User: The target is a bacterial DUF4926 domain-containing protein, possibly just one domain of it: METAQIDTLISVIGRYCLLKRPVRDRDGVNHFNEKPKVLREVINLDRRMFLVEFSDGSTTFLFPDEVSIE

The starting design is a 94-residue minibinder: SRALRRRIADRLRREVERLASAGRFSPSALKSAFERAEEAILRALGEEAGGEPSPEEREFVRSFIYDVYRILAGSPVVTPALVARYIRRVARRQ

The two are predicted to dock like this:
């Protein structure tokens, strides 16, 4: 039964994450001391990433090793 | 670290050109080329330091490559010319 894996995946979406270090978003804007919200987990360019949303509404892709999920 | 940004960009652009001229430009080939470039850059930095590159250097190189991926992931089209352009964009950032 895959219930535990389904619950884990669902628990990540909508969760907040802590940046382990400052990151630049796609537009070059620096983000730090922020807790963006995970919108989706995606595979882009053969890499696993999280699509996240910052409080200003901007979005970017973060790698799993750049964040800690709360 | 301006010099390191240029060095990373130059190596990544060479790998992109190599894939394009060989007719092997694809998402998985680009990923592998960036991994090889990262390894080569870190090896060279370690040799210059007489050992291993510092954790700060490792993070700097990885962050540069991640920034390129972030721009590419938001793009509807990925071509060698666009990748090279985005690599230069990241290299110019402060």
């Amino acid at each position: 039964m895959e219930t535990a894996q389904i619950d884990t995946l669902i628990s990540v979406i909508g969760r907040y994450c802590l940046l382990k270090r400052p990151v630049r978003d796609r537009d070059g804007v620096n983000h730090f001391n922020e807790k963006p919200k995970v919108l989706r987990e995606v595979i882009n360019l053969d890499r696993r990433m999280f699509l996240v949303e910052f409080s200003d509404g901007s979005t970017t892709f973060l790698f799993p090793d750049e964040v800690s999920i709360e | 670290s301006r010099a390191l940004r240029r060095r990373i960009a130059d190596r990544l652009r060479r790998e992109v050109e190599r894939l394009a001229s060989a007719g092997r430009f694809s998402p998985s080939a680009l990923k592998s080329a960036f991994e090889r470039a990262e390894e080569a850059i870190l090896r060279a930095l370690g040799e210059e330091a007489g050992g291993e590159p510092s954790p700060e250097e490792r993070e700097f190189v990885r962050s540069f490559i991640y920034d390129v991926y972030r721009i590419l992931a938001g793009s509807p089209v990925v071509t060698p010319a666009l990748v090279a352009r985005y690599i230069r964009r990241v290299a110019r950032r402060q």

How does it sit?

Advisor: Mostly on its third helix. Binder Y66, Y69 and A73 cover a patch around target M49, F61 and F63, while binder E59, R62 and R70 form salt bridges with target R21, D65 and E66, respectively. The second helix meets target L45 to R47, and the tail lies near target R24 to G28. These structures and every change in binding are computed predictions, unconfirmed by measurement.

User: What happens with G to W at position 74 and R to L at position 93?

Advisor: The modelled interface is about unchanged, so the start remains the working design. Binder G74, in the third helix, only grazes the target, whereas W74 lies against target D25, R26, T60 and F61. In the tail, L93 rests on target R24, giving up arginine's contacts with R26 and G28. Binder K31 and R70 also lose hydrogen bonds, so gains and losses may cancel.

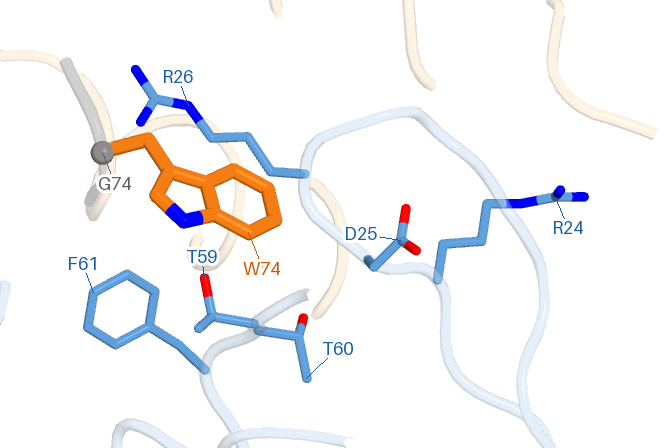
G to W at position 74, with the old side chain gray, the new one orange and target residues, including D25, R26, T60 and F61, blue. Only one of the repeated predictions is pictured each time, with dashes for its possible hydrogen bonds; the text follows the consensus of the predictions, so the two can differ.

User: And Y to I at position 69 with S to H at position 75?

Advisor: The modelled interface improves, and this becomes the working design. Binder Y69 touches target L45, R47, M49 and F63; I69 keeps only R47 and F63. Loop position 75 has no stable contact before or after. A compact hydrophobic side chain may fit better at 69, and binder R70 gains contact with target D25, but neither edit can be credited alone.

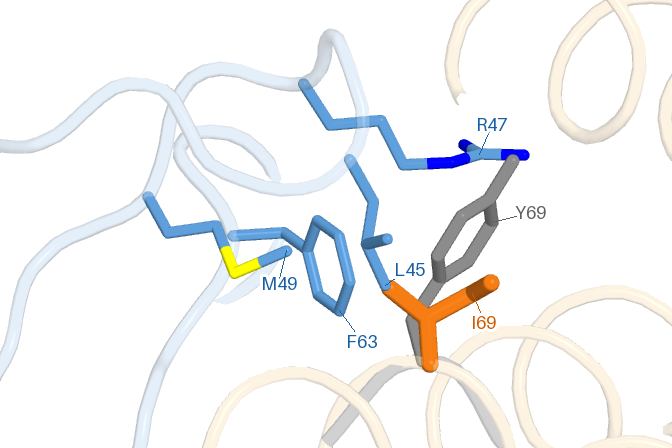
Y to I at position 69, beside target L45, R47, M49 and F63.

User: What about Y to F at position 66 and L to M at position 72?

Advisor: The modelled interface deteriorates sharply. Binder Y66 packs against target F63, D65 and E66 and hydrogen-bonds to D65. Lacking the hydroxyl, F66 retains only F63. Binder M72 sits more fully on target L45 than leucine does, while binder K31 loses its bond to target D46. The missing hydroxyl is a plausible cause, though it is not isolated.

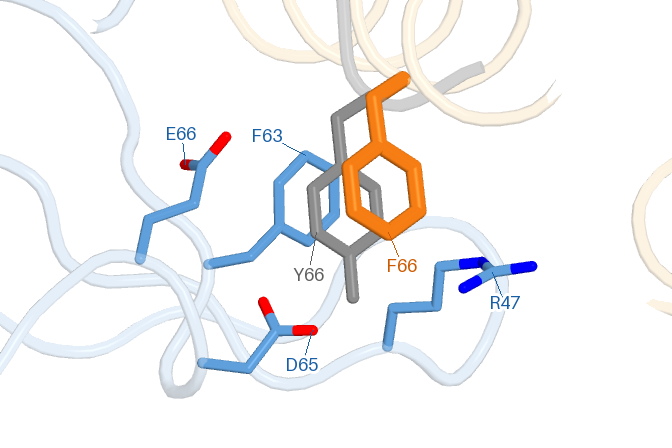
Y to F at position 66, near target F63, D65 and E66.

User: Suppose the edits are E to A at position 59 and Y to R at position 66.

Advisor: Again the modelled interface deteriorates greatly. Binder A59 gives up the salt bridge to target R21. Binder R66 touches target F63 and pairs with D65, but brings positive charge near R21. A salt bridge apparently cannot make up for tyrosine's ring and hydroxyl, although both edits may contribute.

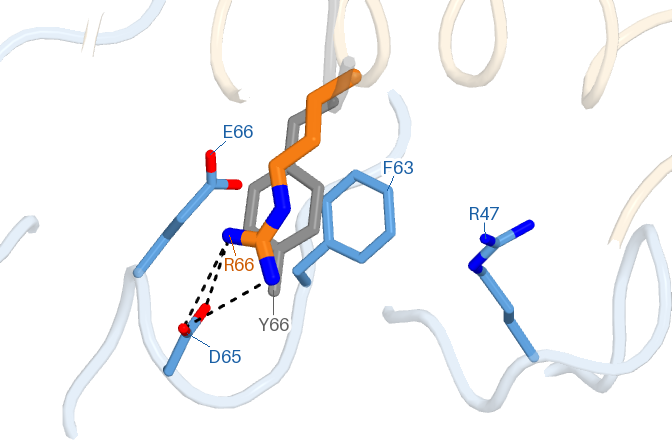
Y to R at position 66, with target F63, D65 and E66.

User: How do S to Y at position 28 and Y to V at position 66 fare?

Advisor: The modelled interface deteriorates badly, with no reliable pose from which to read new contacts. Binder S28, in the second helix, only brushes target D46. Valine is too short to span target F63 and D65 as tyrosine does, making it the likelier cause.

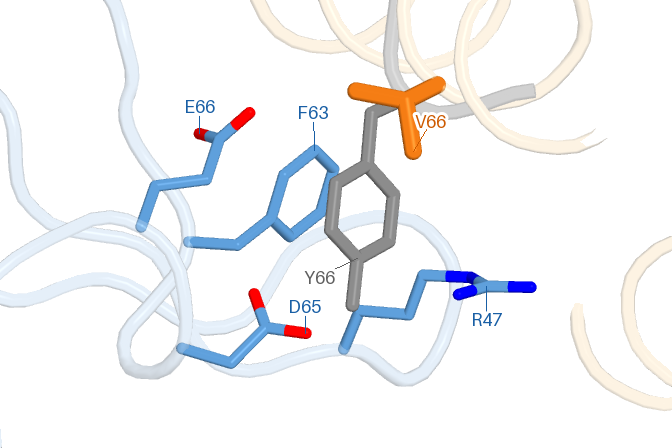
Y to V at position 66, by target F63, D65 and E66.

User: What does D to F at position 67 do?

Advisor: It makes the modelled interface deteriorate. Binder D67 hardly meets target R24. F67 packs against it, but binder R93 loses that contact and binder A73 loses a backbone hydrogen bond to target N44. The ring may simply displace a neighbour while removing a useful negative charge near the arginine.

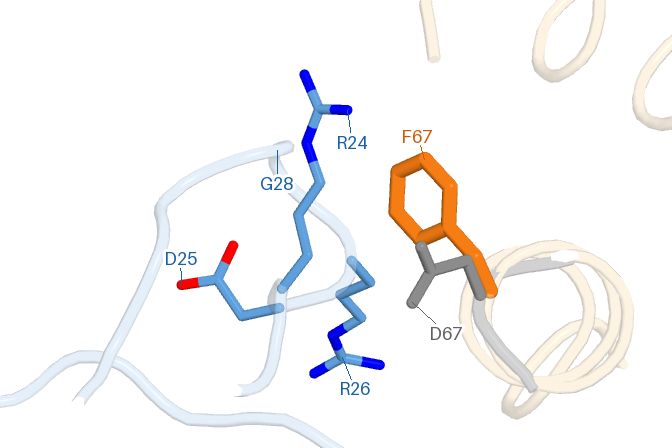
D to F at position 67, near target R24 and R26.

User: And I to T at position 69 with R to K at position 70?

Advisor: The modelled interface deteriorates severely, and the binder cannot be placed with confidence. In the working design, I69 packs on target R47 and F63, while R70 bonds to the backbone of target R24 and F61 and pairs with E66. Threonine is more polar, and lysine lacks arginine's branched hydrogen-bonding head; either could be responsible.

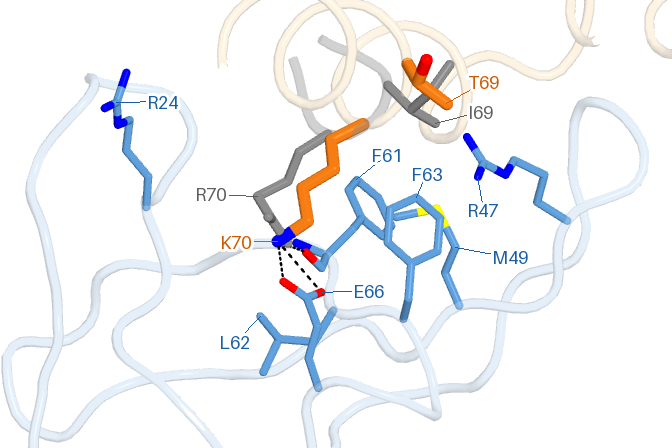
R to K at position 70 and I to T at position 69, with target R24, R47, F61, F63 and E66.

User: What about S to F at position 63 and V to Y at position 78?

Advisor: Here the modelled interface deteriorates. Both original residues make only glancing contact. The binder's new F63 packs on target R21, and its loop residue Y78 reaches target N44 and L45. However, binder P27 loses target L45, and binder K31 loses R47 and its bond to D46, suggesting that the bulk shifts the second helix.

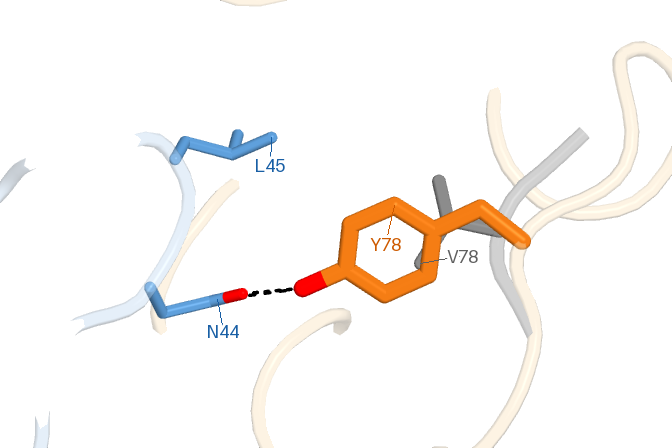
V to Y at position 78, beside target N44 and L45.

User: Does I to V at position 65 matter?

Advisor: The modelled interface holds steady, and the edit is not kept. Either side chain just skims target R47 from the third helix, so the lost carbon probably contributes little.

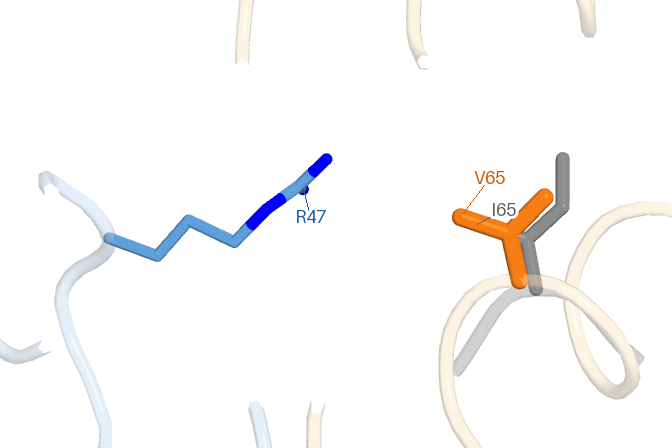
I to V at position 65, near target R47.

User: And E to K at position 59?

Advisor: There is little change in the modelled interface, and the working design stands. Binder K59 has no lasting contact, so the salt bridge to target R21 disappears. That pair seems dispensable, which points toward position 66 as the main problem when A59 and R66 come together.

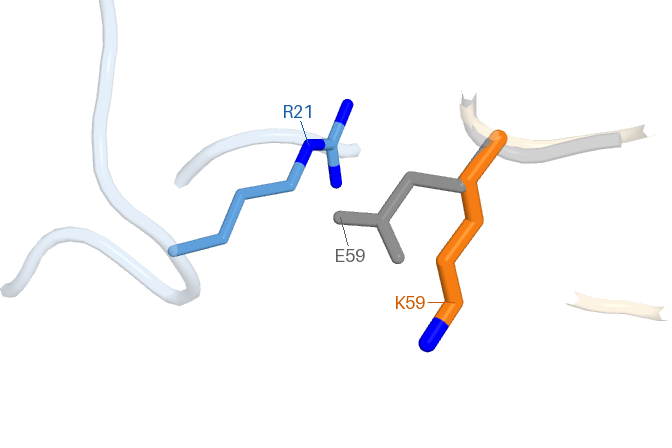
E to K at position 59, near target R21.

User: What follows from E to Y at position 59 and I to K at position 69?

Advisor: The modelled interface deteriorates steeply, leaving no trustworthy pose. Since binder position 59 tolerates losing its salt bridge, suspicion falls on K69, which would replace hydrophobic packing on target R47 and F63 with a positive charge beside that arginine. An effect of Y59 cannot be excluded.

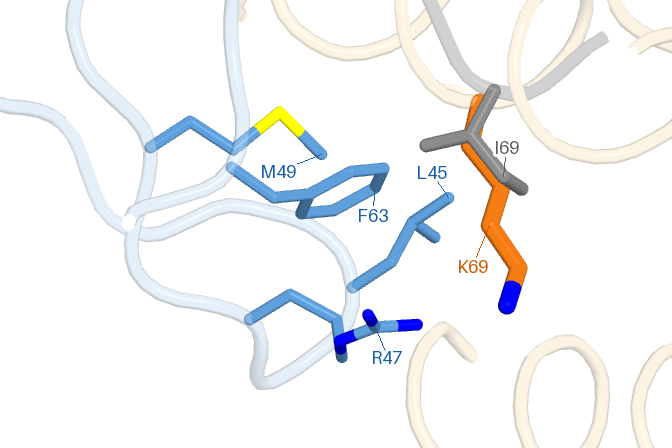
I to K at position 69, among target L45, R47, M49 and F63.

User: How about F to Q at position 34 and S to G at position 63?

Advisor: The modelled interface stays roughly level, so neither is kept. In the second helix, Q34 hydrogen-bonds to target R47, which phenylalanine scarcely reaches. Binder G63 loses serine's faint contact with target R21, and binder R70 leaves target D25. Small gains and losses may balance.

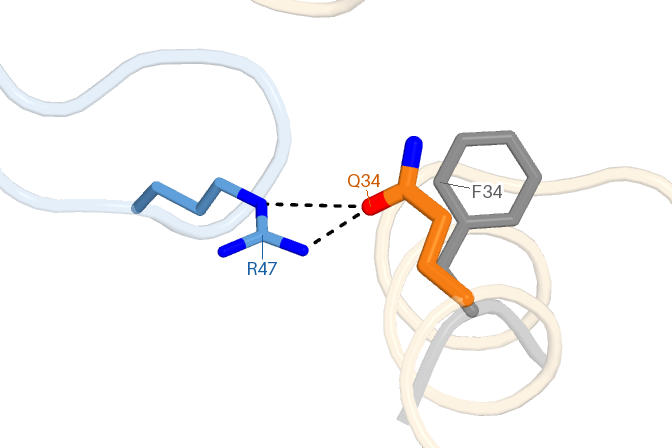
F to Q at position 34, beside target R47.

User: And S to K at position 28?

Advisor: It leaves the modelled interface much the same and is not carried forward. Binder K28 rests against target D46 more fully than serine does, but forms no salt bridge. An exposed, flexible side chain may gain little from such contact.

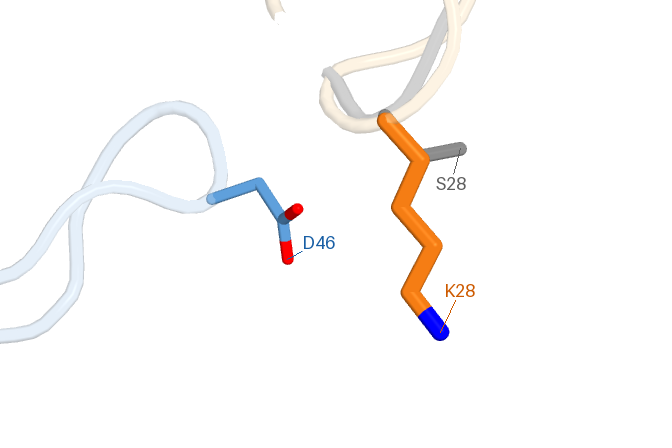
S to K at position 28, beside target D46.

User: What about R to Y at position 93?

Advisor: The modelled interface improves, giving a new working design. Binder R93 lies against target R24, positive charge beside positive charge. Y93 keeps the packing, removes the repulsion and also reaches target G28. Leucine brought no gain here in its earlier pairing, so the ring's fit may matter as well as its neutrality.

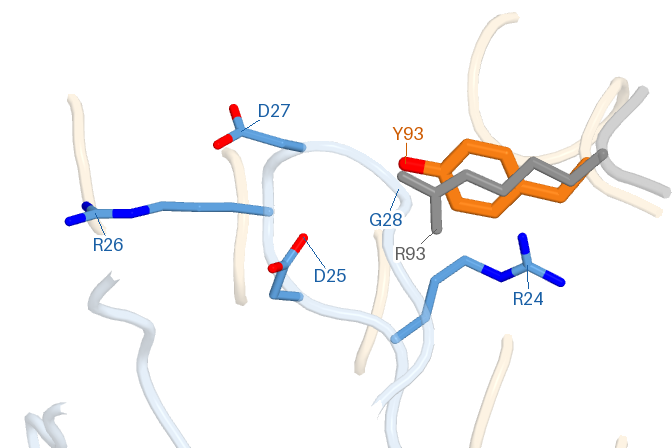
R to Y at position 93, by target R24 to G28.

User: And P to A at position 27 with Y to R at position 66?

Advisor: The modelled interface deteriorates heavily. Binder A27 keeps target L45 and trades M1 for E2. Binder R66 forms salt bridges with target D65 and E66 but again crowds the charge of R21, while binder R70 loses its bond to the backbone of target R24. Every replacement of Y66 accompanies a large decline, which implicates it even though none occurs alone.

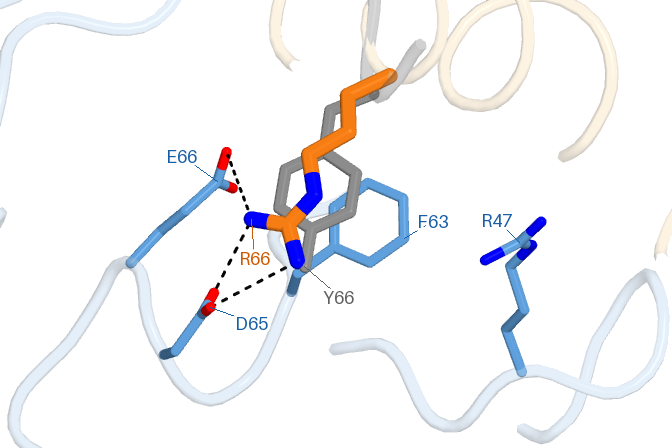
Y to R at position 66, facing target F63, D65 and E66.

User: What happens with V to I at position 78 and Y to F at position 93?

Advisor: With this pair, the modelled interface deteriorates. In the current working design, V78 packs on target M1 and T3 and shares a backbone hydrogen bond with M1; I78 merely grazes target L45. Binder F93 keeps tyrosine's contacts with target R24 and G28. The visible loss is at 78, though the hydroxyl at 93 might also count.

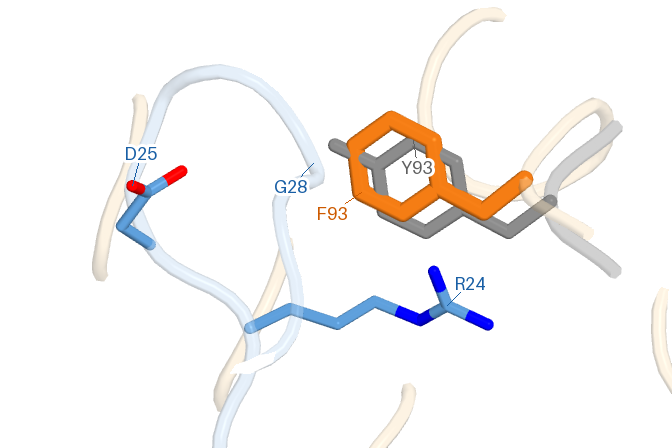
Y to F at position 93, near target R24, D25 and G28.

User: And K to E at position 31?

Advisor: The modelled interface deteriorates. Binder K31 packs on target D46 and R47 and hydrogen-bonds to the backbone of D46. E31 gains a salt bridge with R47 and touches L45, but loses that bond and puts negative charge beside D46, which probably outweighs the gain.

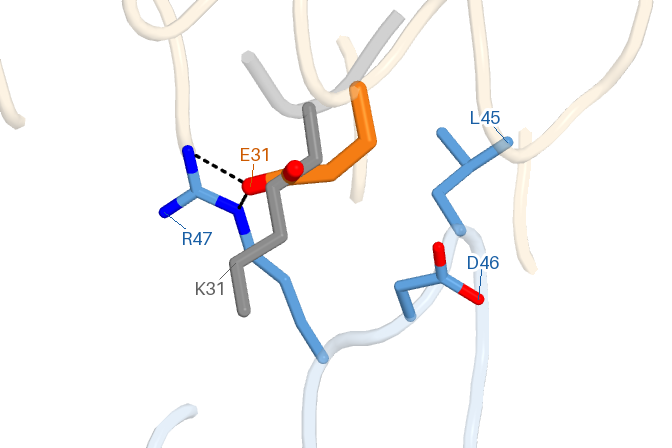
K to E at position 31, beside target L45, D46 and R47.

User: What does Q to D at position 94 do?

Advisor: The modelled interface is essentially unchanged, and the edit is dropped. At the binder's tip, a backbone hydrogen bond to target R24 gives way to a salt bridge with the same residue, apparently an even trade.

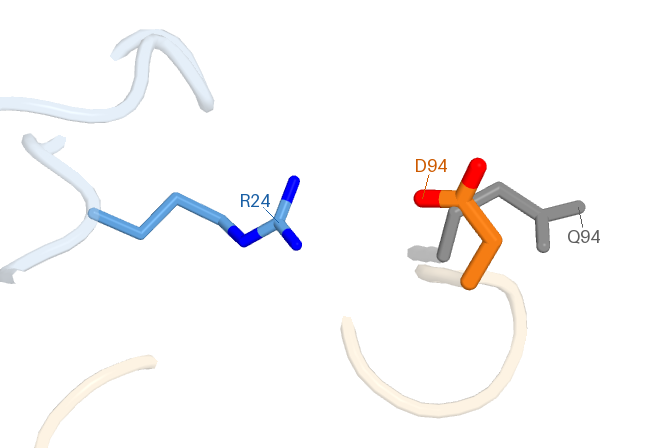
Q to D at position 94, beside target R24.

User: Which design is best overall?

Advisor: The one carrying Y to I at position 69, S to H at position 75 and R to Y at position 93. It has a confident pose and is predicted to bind better than the start: SRALRRRIADRLRREVERLASAGRFSPSALKSAFERAEEAILRALGEEAGGEPSPEEREFVRSFIYDVIRILAGHPVVTPALVARYIRRVARYQ

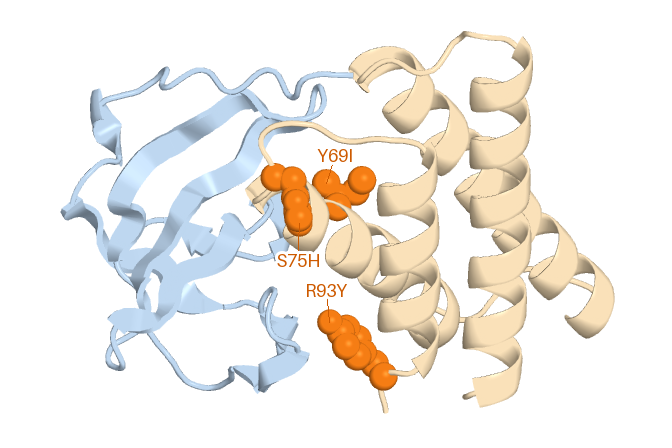
The final complex, with the target pale blue, the binder pale orange and side chains that differ from the start as orange spheres.

User: So what does this target want from a binder?

Advisor: The predictions favor a core on the third helix: tyrosine at 66 to cover target F63 and bond to D65, a compact hydrophobic residue at 69 against target R47 and F63, and arginine at 70 to reach the target backbone and E66. That evidence comes from paired edits, as does the preference for valine at 78, whose loop meets target M1 and T3. Single edits support lysine at 31 beside target D46 and tyrosine at 93 against target R24.

Binder positions 28, 59, 65 and 94 tolerate at least some change. The predictions disfavor replacing Y66, polar or charged residues at 69, an acid at 31 and extra bulk at 67 or 78. New contacts and salt bridges seem to offer little when they displace existing ones or bring like charges together.